Engineer: How does a nanobody grip a site that combines greasy helix faces, a strand with backbone groups to satisfy, and scattered polar side chains? The target is a bacterial integron gene cassette protein, possibly a single domain of it.

Target sequence: MRNLYTKSLEADIRQACNAAGASEPERNRDGILETTLADGETTVVIVPDEALRLVFKQDGKVTGTAALTGHMASPVMIALLLENANI

Starting nanobody: QVQLQQSGGGLVQAGGSLRLSCAASGRTSSLRAVGWFRQAPGKEREFVGGITSRTDRTTYADSVRGRFTISRDDAKATVYLQMNSLKPEDTAVYYCATADRTISGSFFRKELIWGQGTQVTVSS

Modelled complex:
């Protein structure tokens, strides 16, 4: 079994969710963190790879994505992508 | 797509102050979460500080904490970076960034939108 998140990345993700008003992220069956945005309707799957990928879902259907490339994944950068209102 | 227009840079002596502005426009713009970044010659772009729209929380890199302050003016759709007690090592091109959607068919992609950059030069 592989550790999907470094300790610092997981902390950054949790801080970003809090800053964006999203729910405390929880791991799904595959060990991947998921959060619900402030709208209460959008879930975001936060996939850790070389480019941290966000997969946005509503009613179980993928509606969009975002990615942070390189070493730019700070809590504020992640929060910028998580904010749902008016974006 | 939202657009970010930066202003306020320039040359200043060490110990001085500058205020940078990052104004949103384009689509029906309203102020969003904004991050400030900087890039010195030969170095990677680094995080300076940011402000979120929902919680209005500010965060700063350790190198600028206590010297830089982020604020915003919702009426002007503008975020400010107040830089005090400037040091030569603060010399860099400063960028603001936010996120916006790009629509591709029935699917969106959120992307970071960057301001054009403004030079800050701090002489000793």
């Amino acid at each position: 079994m592989r550790n999907l998140y470094t300790k610092s990345l997981e902390a950054d993700i949790r801080q970003a969710c809090n800053a964006a008003g999203a729910s405390e992220p929880e791991r799904n069956r595959d060990g991947i963190l998921e959060t619900t945005l402030a709208d209460g309707e959008t879930t975001v799957v936060i996939v850790p790879d070389e480019a941290l990928r966000l997969v946005f879902k509503q009613d179980g259907k993928v509606t969009g994505t975002a990615a942070l490339t390189g070493h730019m994944a700070s809590p504020v950068m992640i929060a910028l992508l998580l904010e749902n209102a008016n974006i | 797509q939202v657009q970010l227009q930066q202003s306020g840079g320039g040359l200043v002596q060490a110990g001085g102050s500058l205020r940078l502005s990052c104004a949103a426009s384009g689509r029906t713009s309203s102020l969003r979460a904004v991050g400030w970044f900087r890039q010195a010659p030969g170095k990677e772009r680094e995080f300076v500080g940011g402000i979120t729209s929902r919680t209005d929380r500010t965060t700063y890199a350790d190198s600028v904490r206590g010297r830089f302050t982020i604020s915003r003016d919702d009426a002007k759709a503008t975020v400010y970076l107040q830089m005090n007690s400037l040091k030569p090592e603060d010399t860099a091109v400063y960028y603001c960034a936010t996120a916006d959607r790009t629509i591709s068919g029935s699917f969106f992609r959120k992307e970071l939108i960057w301001g054009q950059g403004t030079q800050v030069t701090v002489s000793s």

Analyst: Every structure and binding change here is a computational prediction, not an observation. Numbering runs sequentially along each chain, without an antibody scheme, and substitutions are always in the binder. At the start, its CDR3 loop pairs with the target's strand at Thr63 and Thr65 and reaches helix residues Met77, Leu80 and Leu81. CDR2 hydrogen-bonds to target Glu83.

Engineer: In CDR3, would phenylalanine 107 to tyrosine, phenylalanine 108 to tyrosine and leucine 112 to phenylalanine help or hurt the interaction?

Analyst: Help, by prediction, so this candidate becomes the running best. Phe112 keeps leucine's contacts with target Leu68, Met77, Leu80 and Leu81 and adds Met72, plausibly filling that hydrophobic patch better. Tyr108 preserves the strand pairing, while Tyr107 trades target Val62 for Gly64. No substitution can take the credit alone.

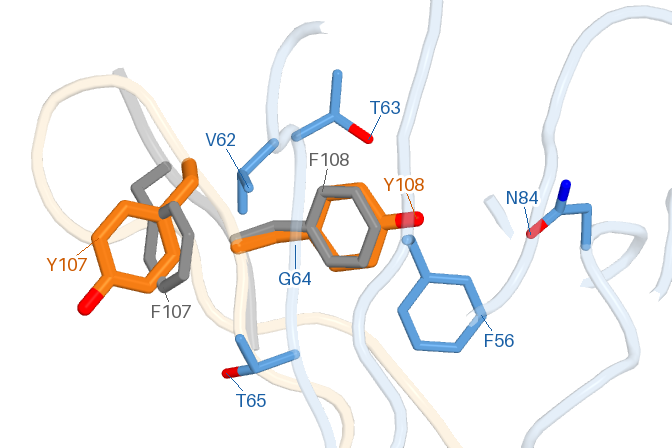
Phenylalanines 107 and 108 to tyrosine near target Phe56 and Val62 to Thr65, with old side chains gray, new ones orange and target residues blue. Here and below, any dashes link polar atoms that lie close in one sampled model; the text goes by what most predictions agree on, which may be fewer bonds.

Engineer: With leucine 31 to arginine and arginine 32 to tyrosine in CDR1, plus lysine 110 to leucine, does the binder hold on as well?

Analyst: Even better, the model says, and all three carry forward. Leu110 gives up lysine's hydrogen bonds to the backbone of target Leu81 and Glu83, but keeps the strand bond and adds Asn84 and Ala85 to its packing against Phe56 and Leu81. An uncharged side chain may suit those greasy neighbours. The new CDR1 residues only graze the target, though binder Ala33 gains a backbone bond to target Asn84.

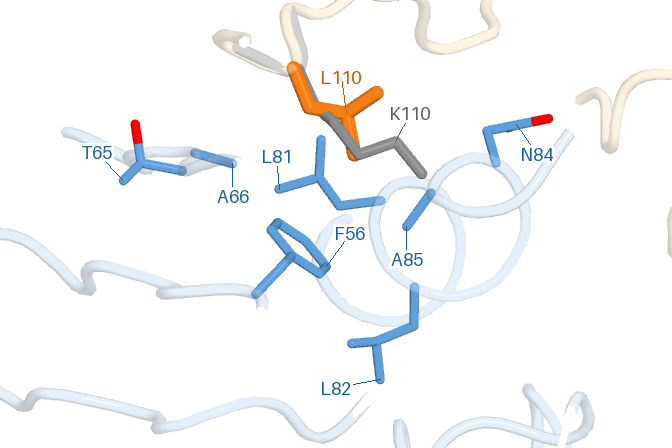
Lysine 110 to leucine among target Phe56, Leu81, Asn84 and Ala85.

Engineer: Is complex formation favoured by tyrosine 32 to leucine, tyrosine 108 to leucine and leucine 110 to isoleucine?

Analyst: Strongly disfavoured in the prediction. Leu32 has no stable contact, Leu108 stops packing on target Thr63 and Gly64, and Ile110 loses its backbone bond to Thr65. Branching near the backbone may disturb that pairing.

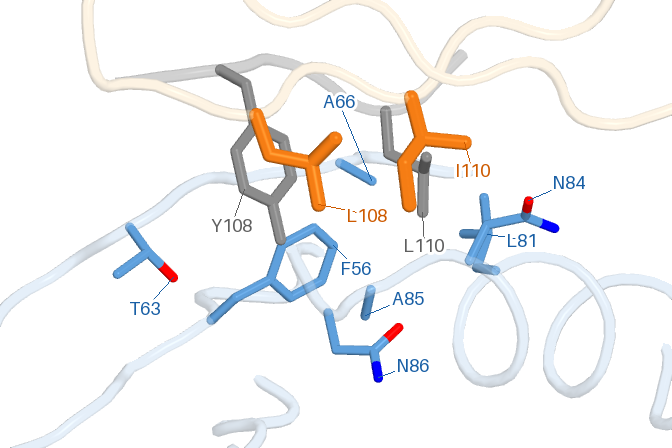
Tyrosine 108 to leucine and leucine 110 to isoleucine near target Phe56, Thr63 and Leu81.

Engineer: Would arginine 54 to lysine in CDR2, with alanine 99 to aspartate and arginine 101 to glutamate in CDR3, help or hurt?

Analyst: They are predicted to hurt badly, leaving no reliable bound arrangement. In the running best, Ala99 sits against target Leu81 and Asn84, where burying a carboxylate could be costly. Glutamate also cannot donate the hydrogen bond that Arg101 gives to target Ala85's backbone.

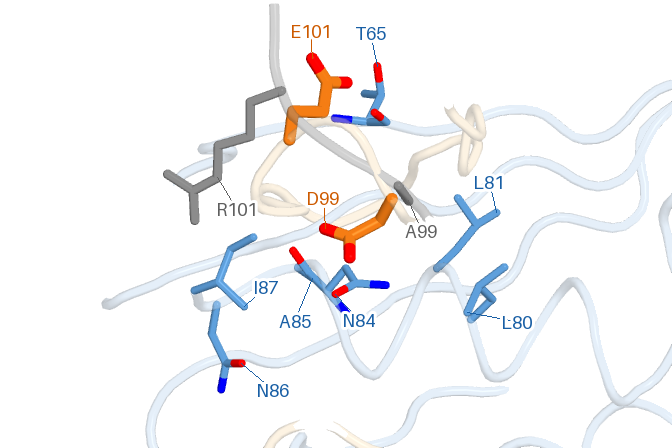
Alanine 99 to aspartate and arginine 101 to glutamate, overlaid on the earlier pose near target Leu81, Asn84 and Ala85.

Engineer: Does the grip survive tyrosine 32 to phenylalanine and glycine 35 to threonine, both in CDR1?

Analyst: The predicted grip is far weaker. Thr35 meets target Val76 where glycine only brushed Leu80, and binder residues 30 and 32 lose touch with target Ile87. The added bulk might displace the loop, but these small changes hardly explain the drop.

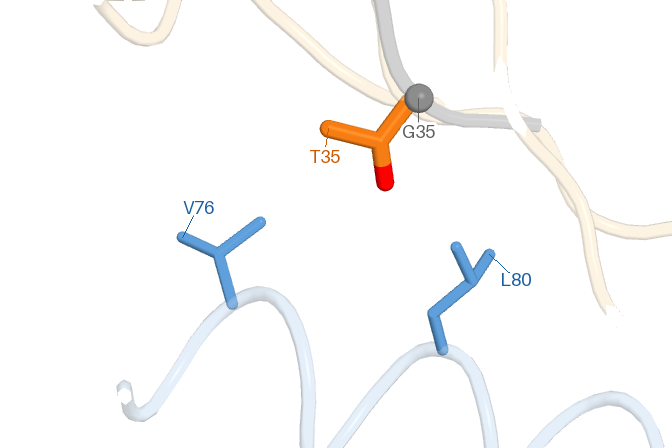
Glycine 35 to threonine beside target Val76 and Leu80.

Engineer: Do arginine 54 to serine, alanine 99 to asparagine and tyrosine 108 to aspartate favour the complex?

Analyst: The model strongly disfavours it and finds no convincing placement. Aspartate replaces a ring that lay against target Phe56 and Gly64, probably a poor exchange, while asparagine brings polarity beside target Leu81.

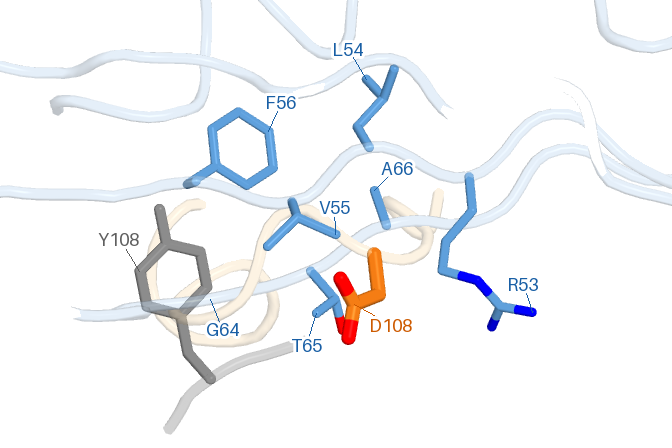
Tyrosine 108 to aspartate, overlaid on the earlier pose near target Phe56, Gly64 and Thr65.

Engineer: What is the effect of threonine 52 to isoleucine and arginine 54 to glycine in CDR2, with arginine 109 to lysine?

Analyst: A large predicted loss. Ile52 adds target Ala19, Gly54 trades packing on Ala38 for a backbone bond to Glu83, and Lys109 still just skims Thr65. Meanwhile binder Ala33 and Thr98 lose their bonds to target Asn84, which may outweigh the gains.

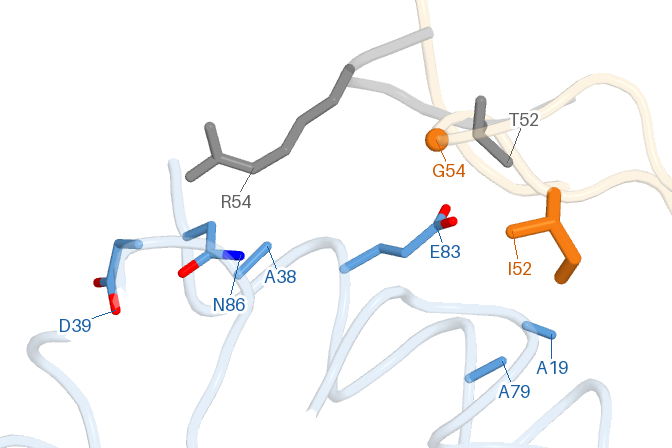
Threonine 52 to isoleucine and arginine 54 to glycine near target Ala19, Ala38 and Glu83.

Engineer: Does the binder hold on as well with tyrosine 107 to leucine, leucine 110 to phenylalanine and phenylalanine 112 to lysine?

Analyst: Far less well, by prediction, and its position becomes uncertain. Lysine would bring a charge into the target's leucine and methionine patch, and a ring at 110 may crowd target Phe56 and Leu81.

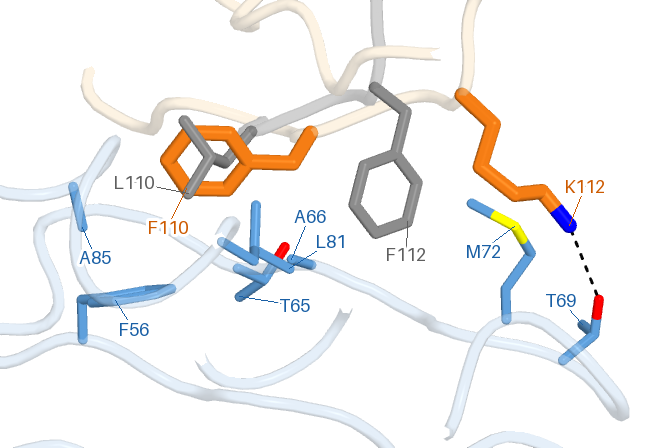
Leucine 110 to phenylalanine and phenylalanine 112 to lysine near target Phe56, Met72 and Leu81.

Engineer: Is binding favoured by aspartate 100 to tyrosine in CDR3 and tyrosine 108 back to phenylalanine?

Analyst: It is heavily disfavoured in the model. Phe108 retains all of tyrosine's contacts, while Tyr100 finds no lasting partner where aspartate grazed target Ile87. Binder Thr98 loses its bond to target Asn84. Perhaps Asp100 supports the loop's shape, but the contacts leave the cause open.

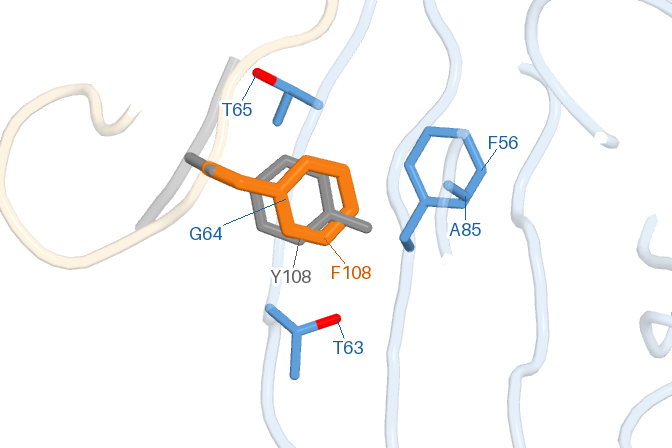
Tyrosine 108 to phenylalanine beside target Phe56, Thr63, Gly64 and Ala85.

Engineer: Would arginine 31 to tyrosine, threonine 52 to aspartate and tyrosine 108 to asparagine help or hurt?

Analyst: Hurt, according to the prediction. Tyr31 gains packing on target Asn84 and Ile87, but Asp52 puts a negative charge near Glu83, probably repelling it. Asn108 loses target Phe56 and the backbone bond to Thr63.

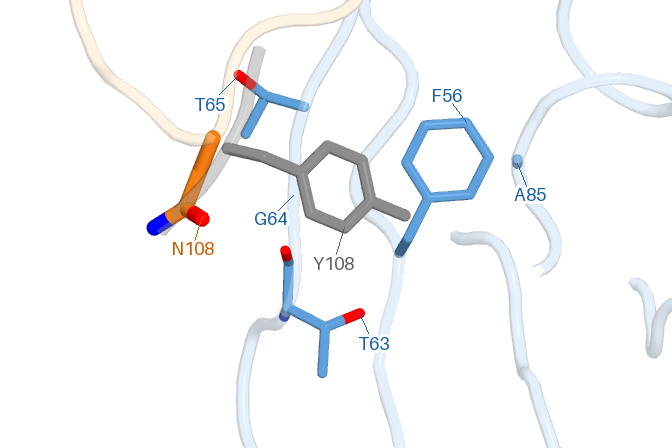
Tyrosine 108 to asparagine near target Phe56, Thr63 and Thr65.

Engineer: How well does it hold with arginine 54 to proline, alanine 97 to glycine in CDR3 and phenylalanine 112 to arginine?

Analyst: Predicted binding is much poorer, with no trustworthy complex. Like lysine, Arg112 would put a charge where a ring met hydrophobic target residues. Proline and glycine could also alter the loops.

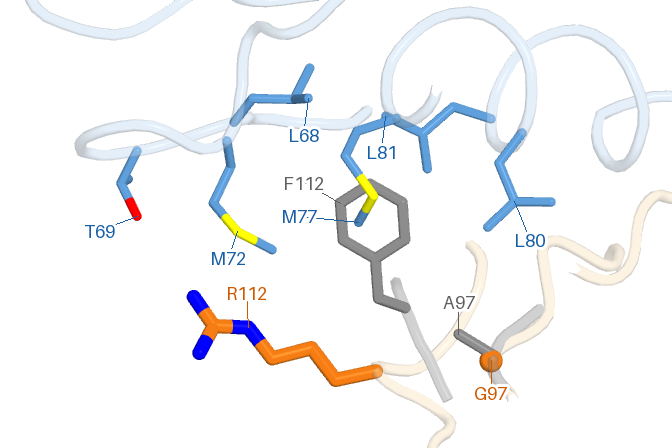
Phenylalanine 112 to arginine and alanine 97 to glycine, overlaid on the earlier pose near target Leu68, Met77 and Leu80.

Engineer: Do tyrosine 108 to histidine, leucine 110 to tyrosine and phenylalanine 112 to valine favour association?

Analyst: They strongly disfavour it in the model. His108 keeps its backbone bonds but loses its packing, Tyr110 loses target Leu81 and Asn84, and Val112 reaches only Met77. Strand pairing alone seems insufficient.

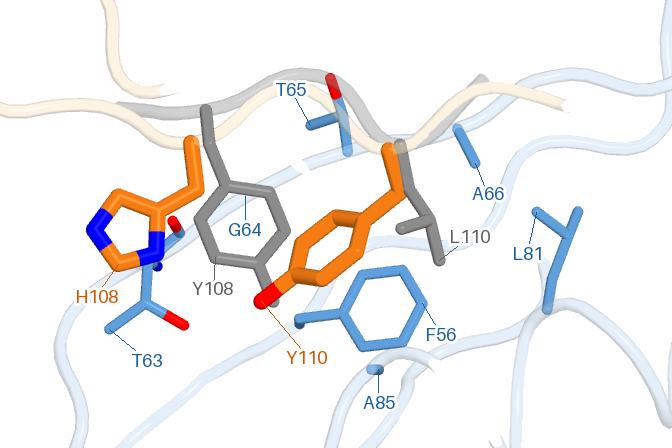
Leucine 110 to tyrosine and tyrosine 108 to histidine near target Phe56, Gly64 and Leu81.

Engineer: Would arginine 54 to glutamine, alanine 99 to glycine and tyrosine 108 to leucine help or hurt?

Analyst: The expected harm is large, and no dependable pose emerges. Glycine removes the methyl group that met target Leu81, and leucine may cover the target's strand less well than a flat ring.

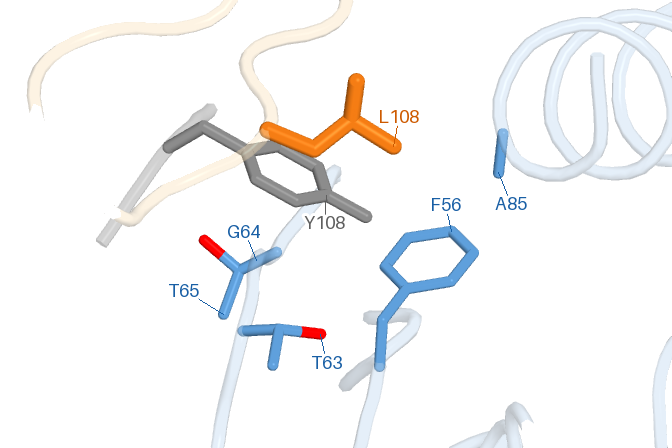
Tyrosine 108 to leucine beside target Phe56, Thr63 and Gly64.

Engineer: Is the hold maintained with arginine 54 to isoleucine, tyrosine 107 to methionine and tyrosine 108 to asparagine?

Analyst: No, it is predicted to be far weaker. Ile54 swaps target Ala38 for Ala20 and Glu83, but Met107 makes no steady contact and Asn108 keeps only its backbone bond to Thr65. CDR2's gains apparently cannot make up for losses along the strand and at target Asn84.

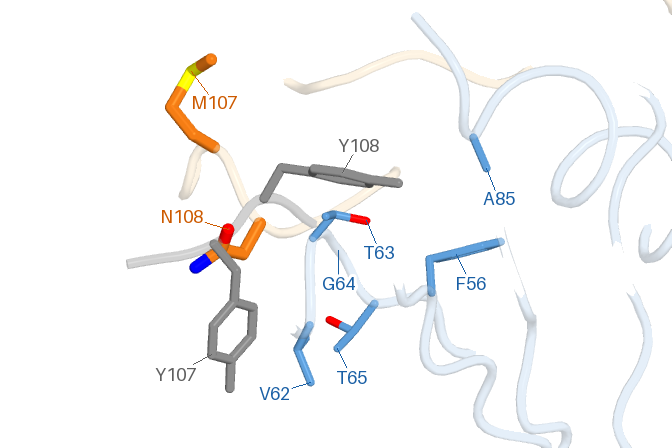
Tyrosine 108 to asparagine and tyrosine 107 to methionine along target Val62 to Thr65.

Engineer: Is complex formation favoured by arginine 101 to lysine and arginine 109 to serine?

Analyst: Favoured, the model says, making this candidate the running best. Lys101 keeps the hydrogen bond to target Ala85's backbone, and Ser109 skims Thr65 as arginine did. The contacts do not explain the gain.

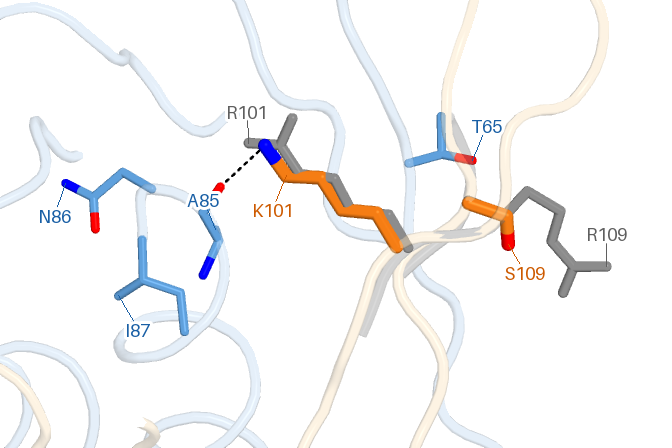
Arginine 101 to lysine and arginine 109 to serine near target Thr65 and Ala85.

Engineer: Would arginine 31 to serine, tyrosine 107 to glycine and phenylalanine 112 to asparagine help or hurt?

Analyst: They hurt greatly in the prediction. Ser31 still grazes target Ile87, but Gly107 loses Val62 and scarcely meets Thr63. Asn112 retains only Met77, probably being too small and polar for that patch.

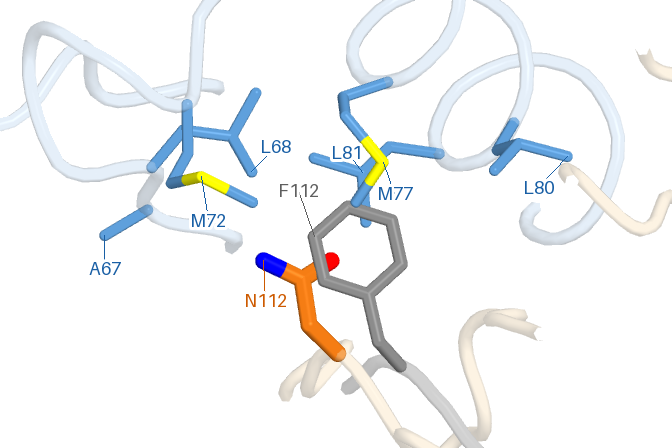
Phenylalanine 112 to asparagine near target Leu68, Met72, Met77, Leu80 and Leu81.

Engineer: Does it hold on as well with arginine 57 to tryptophan in CDR2 and alanine 99 to tyrosine?

Analyst: Much less well, by prediction. Trp57 exchanges a bond to target Ala19's backbone for broad packing that includes Gln15 and Val76, and Tyr99 adds Leu80 and a bond to Asn84. Yet the binder shifts, and its Ala33 loses target Glu83 and Asn84. The bulky rings may gain contacts at the expense of overall fit.

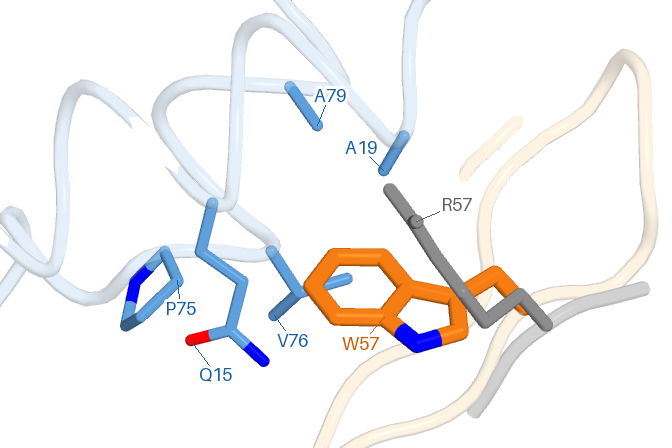
Arginine 57 to tryptophan near target Gln15, Ala19 and Val76, with the old binder overlaid on the new pose.

Engineer: Which design comes out best overall?

Analyst: The one carrying Arg31, Tyr32, Lys101, Tyr107, Tyr108, Ser109, Leu110 and Phe112. It is predicted to bind far better than the start, with a confidently modelled interface.

Final sequence: QVQLQQSGGGLVQAGGSLRLSCAASGRTSSRYAVGWFRQAPGKEREFVGGITSRTDRTTYADSVRGRFTISRDDAKATVYLQMNSLKPEDTAVYYCATADKTISGSYYSLEFIWGQGTQVTVSS

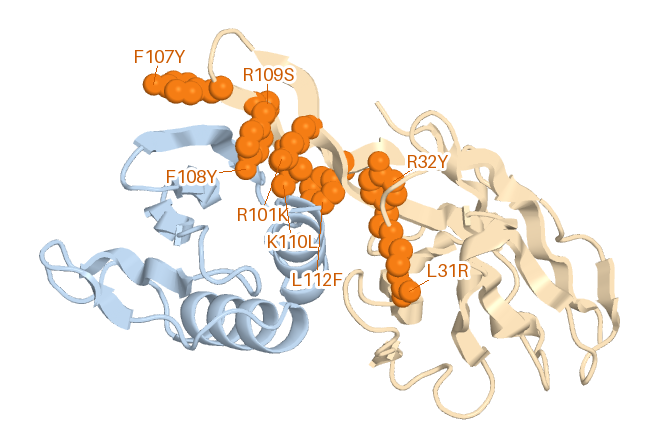
The whole final complex, with the target pale blue, the binder pale orange and side chains that differ from the start as orange spheres.

Engineer: So what does this target want from a binder?

Analyst: Substitutions came in groups, so each preference is an inference. The predictions favour a CDR3 that pairs with target Thr63 and Thr65 through the backbone of 108 and 110, with tyrosines at 107 and 108 lying along that strand. They favour leucine at 110 between target Phe56 and Leu81, and a large hydrophobic ring at 112 against Leu68, Met72, Met77, Leu80 and Leu81. Binder framework residues Phe37, Phe47 and Trp114 extend the cover over target Val76 and Met77.

Around that core, they favour alanine at 99 and hydrogen bonds from binder Ser53 to target Glu83, Ala33 and Thr98 to Asn84, and Lys101 to Ala85. They argue against charged or small side chains at 112, losing the ring at 108, an acid beside target Glu83, and bulk that adds contacts while shifting the binder.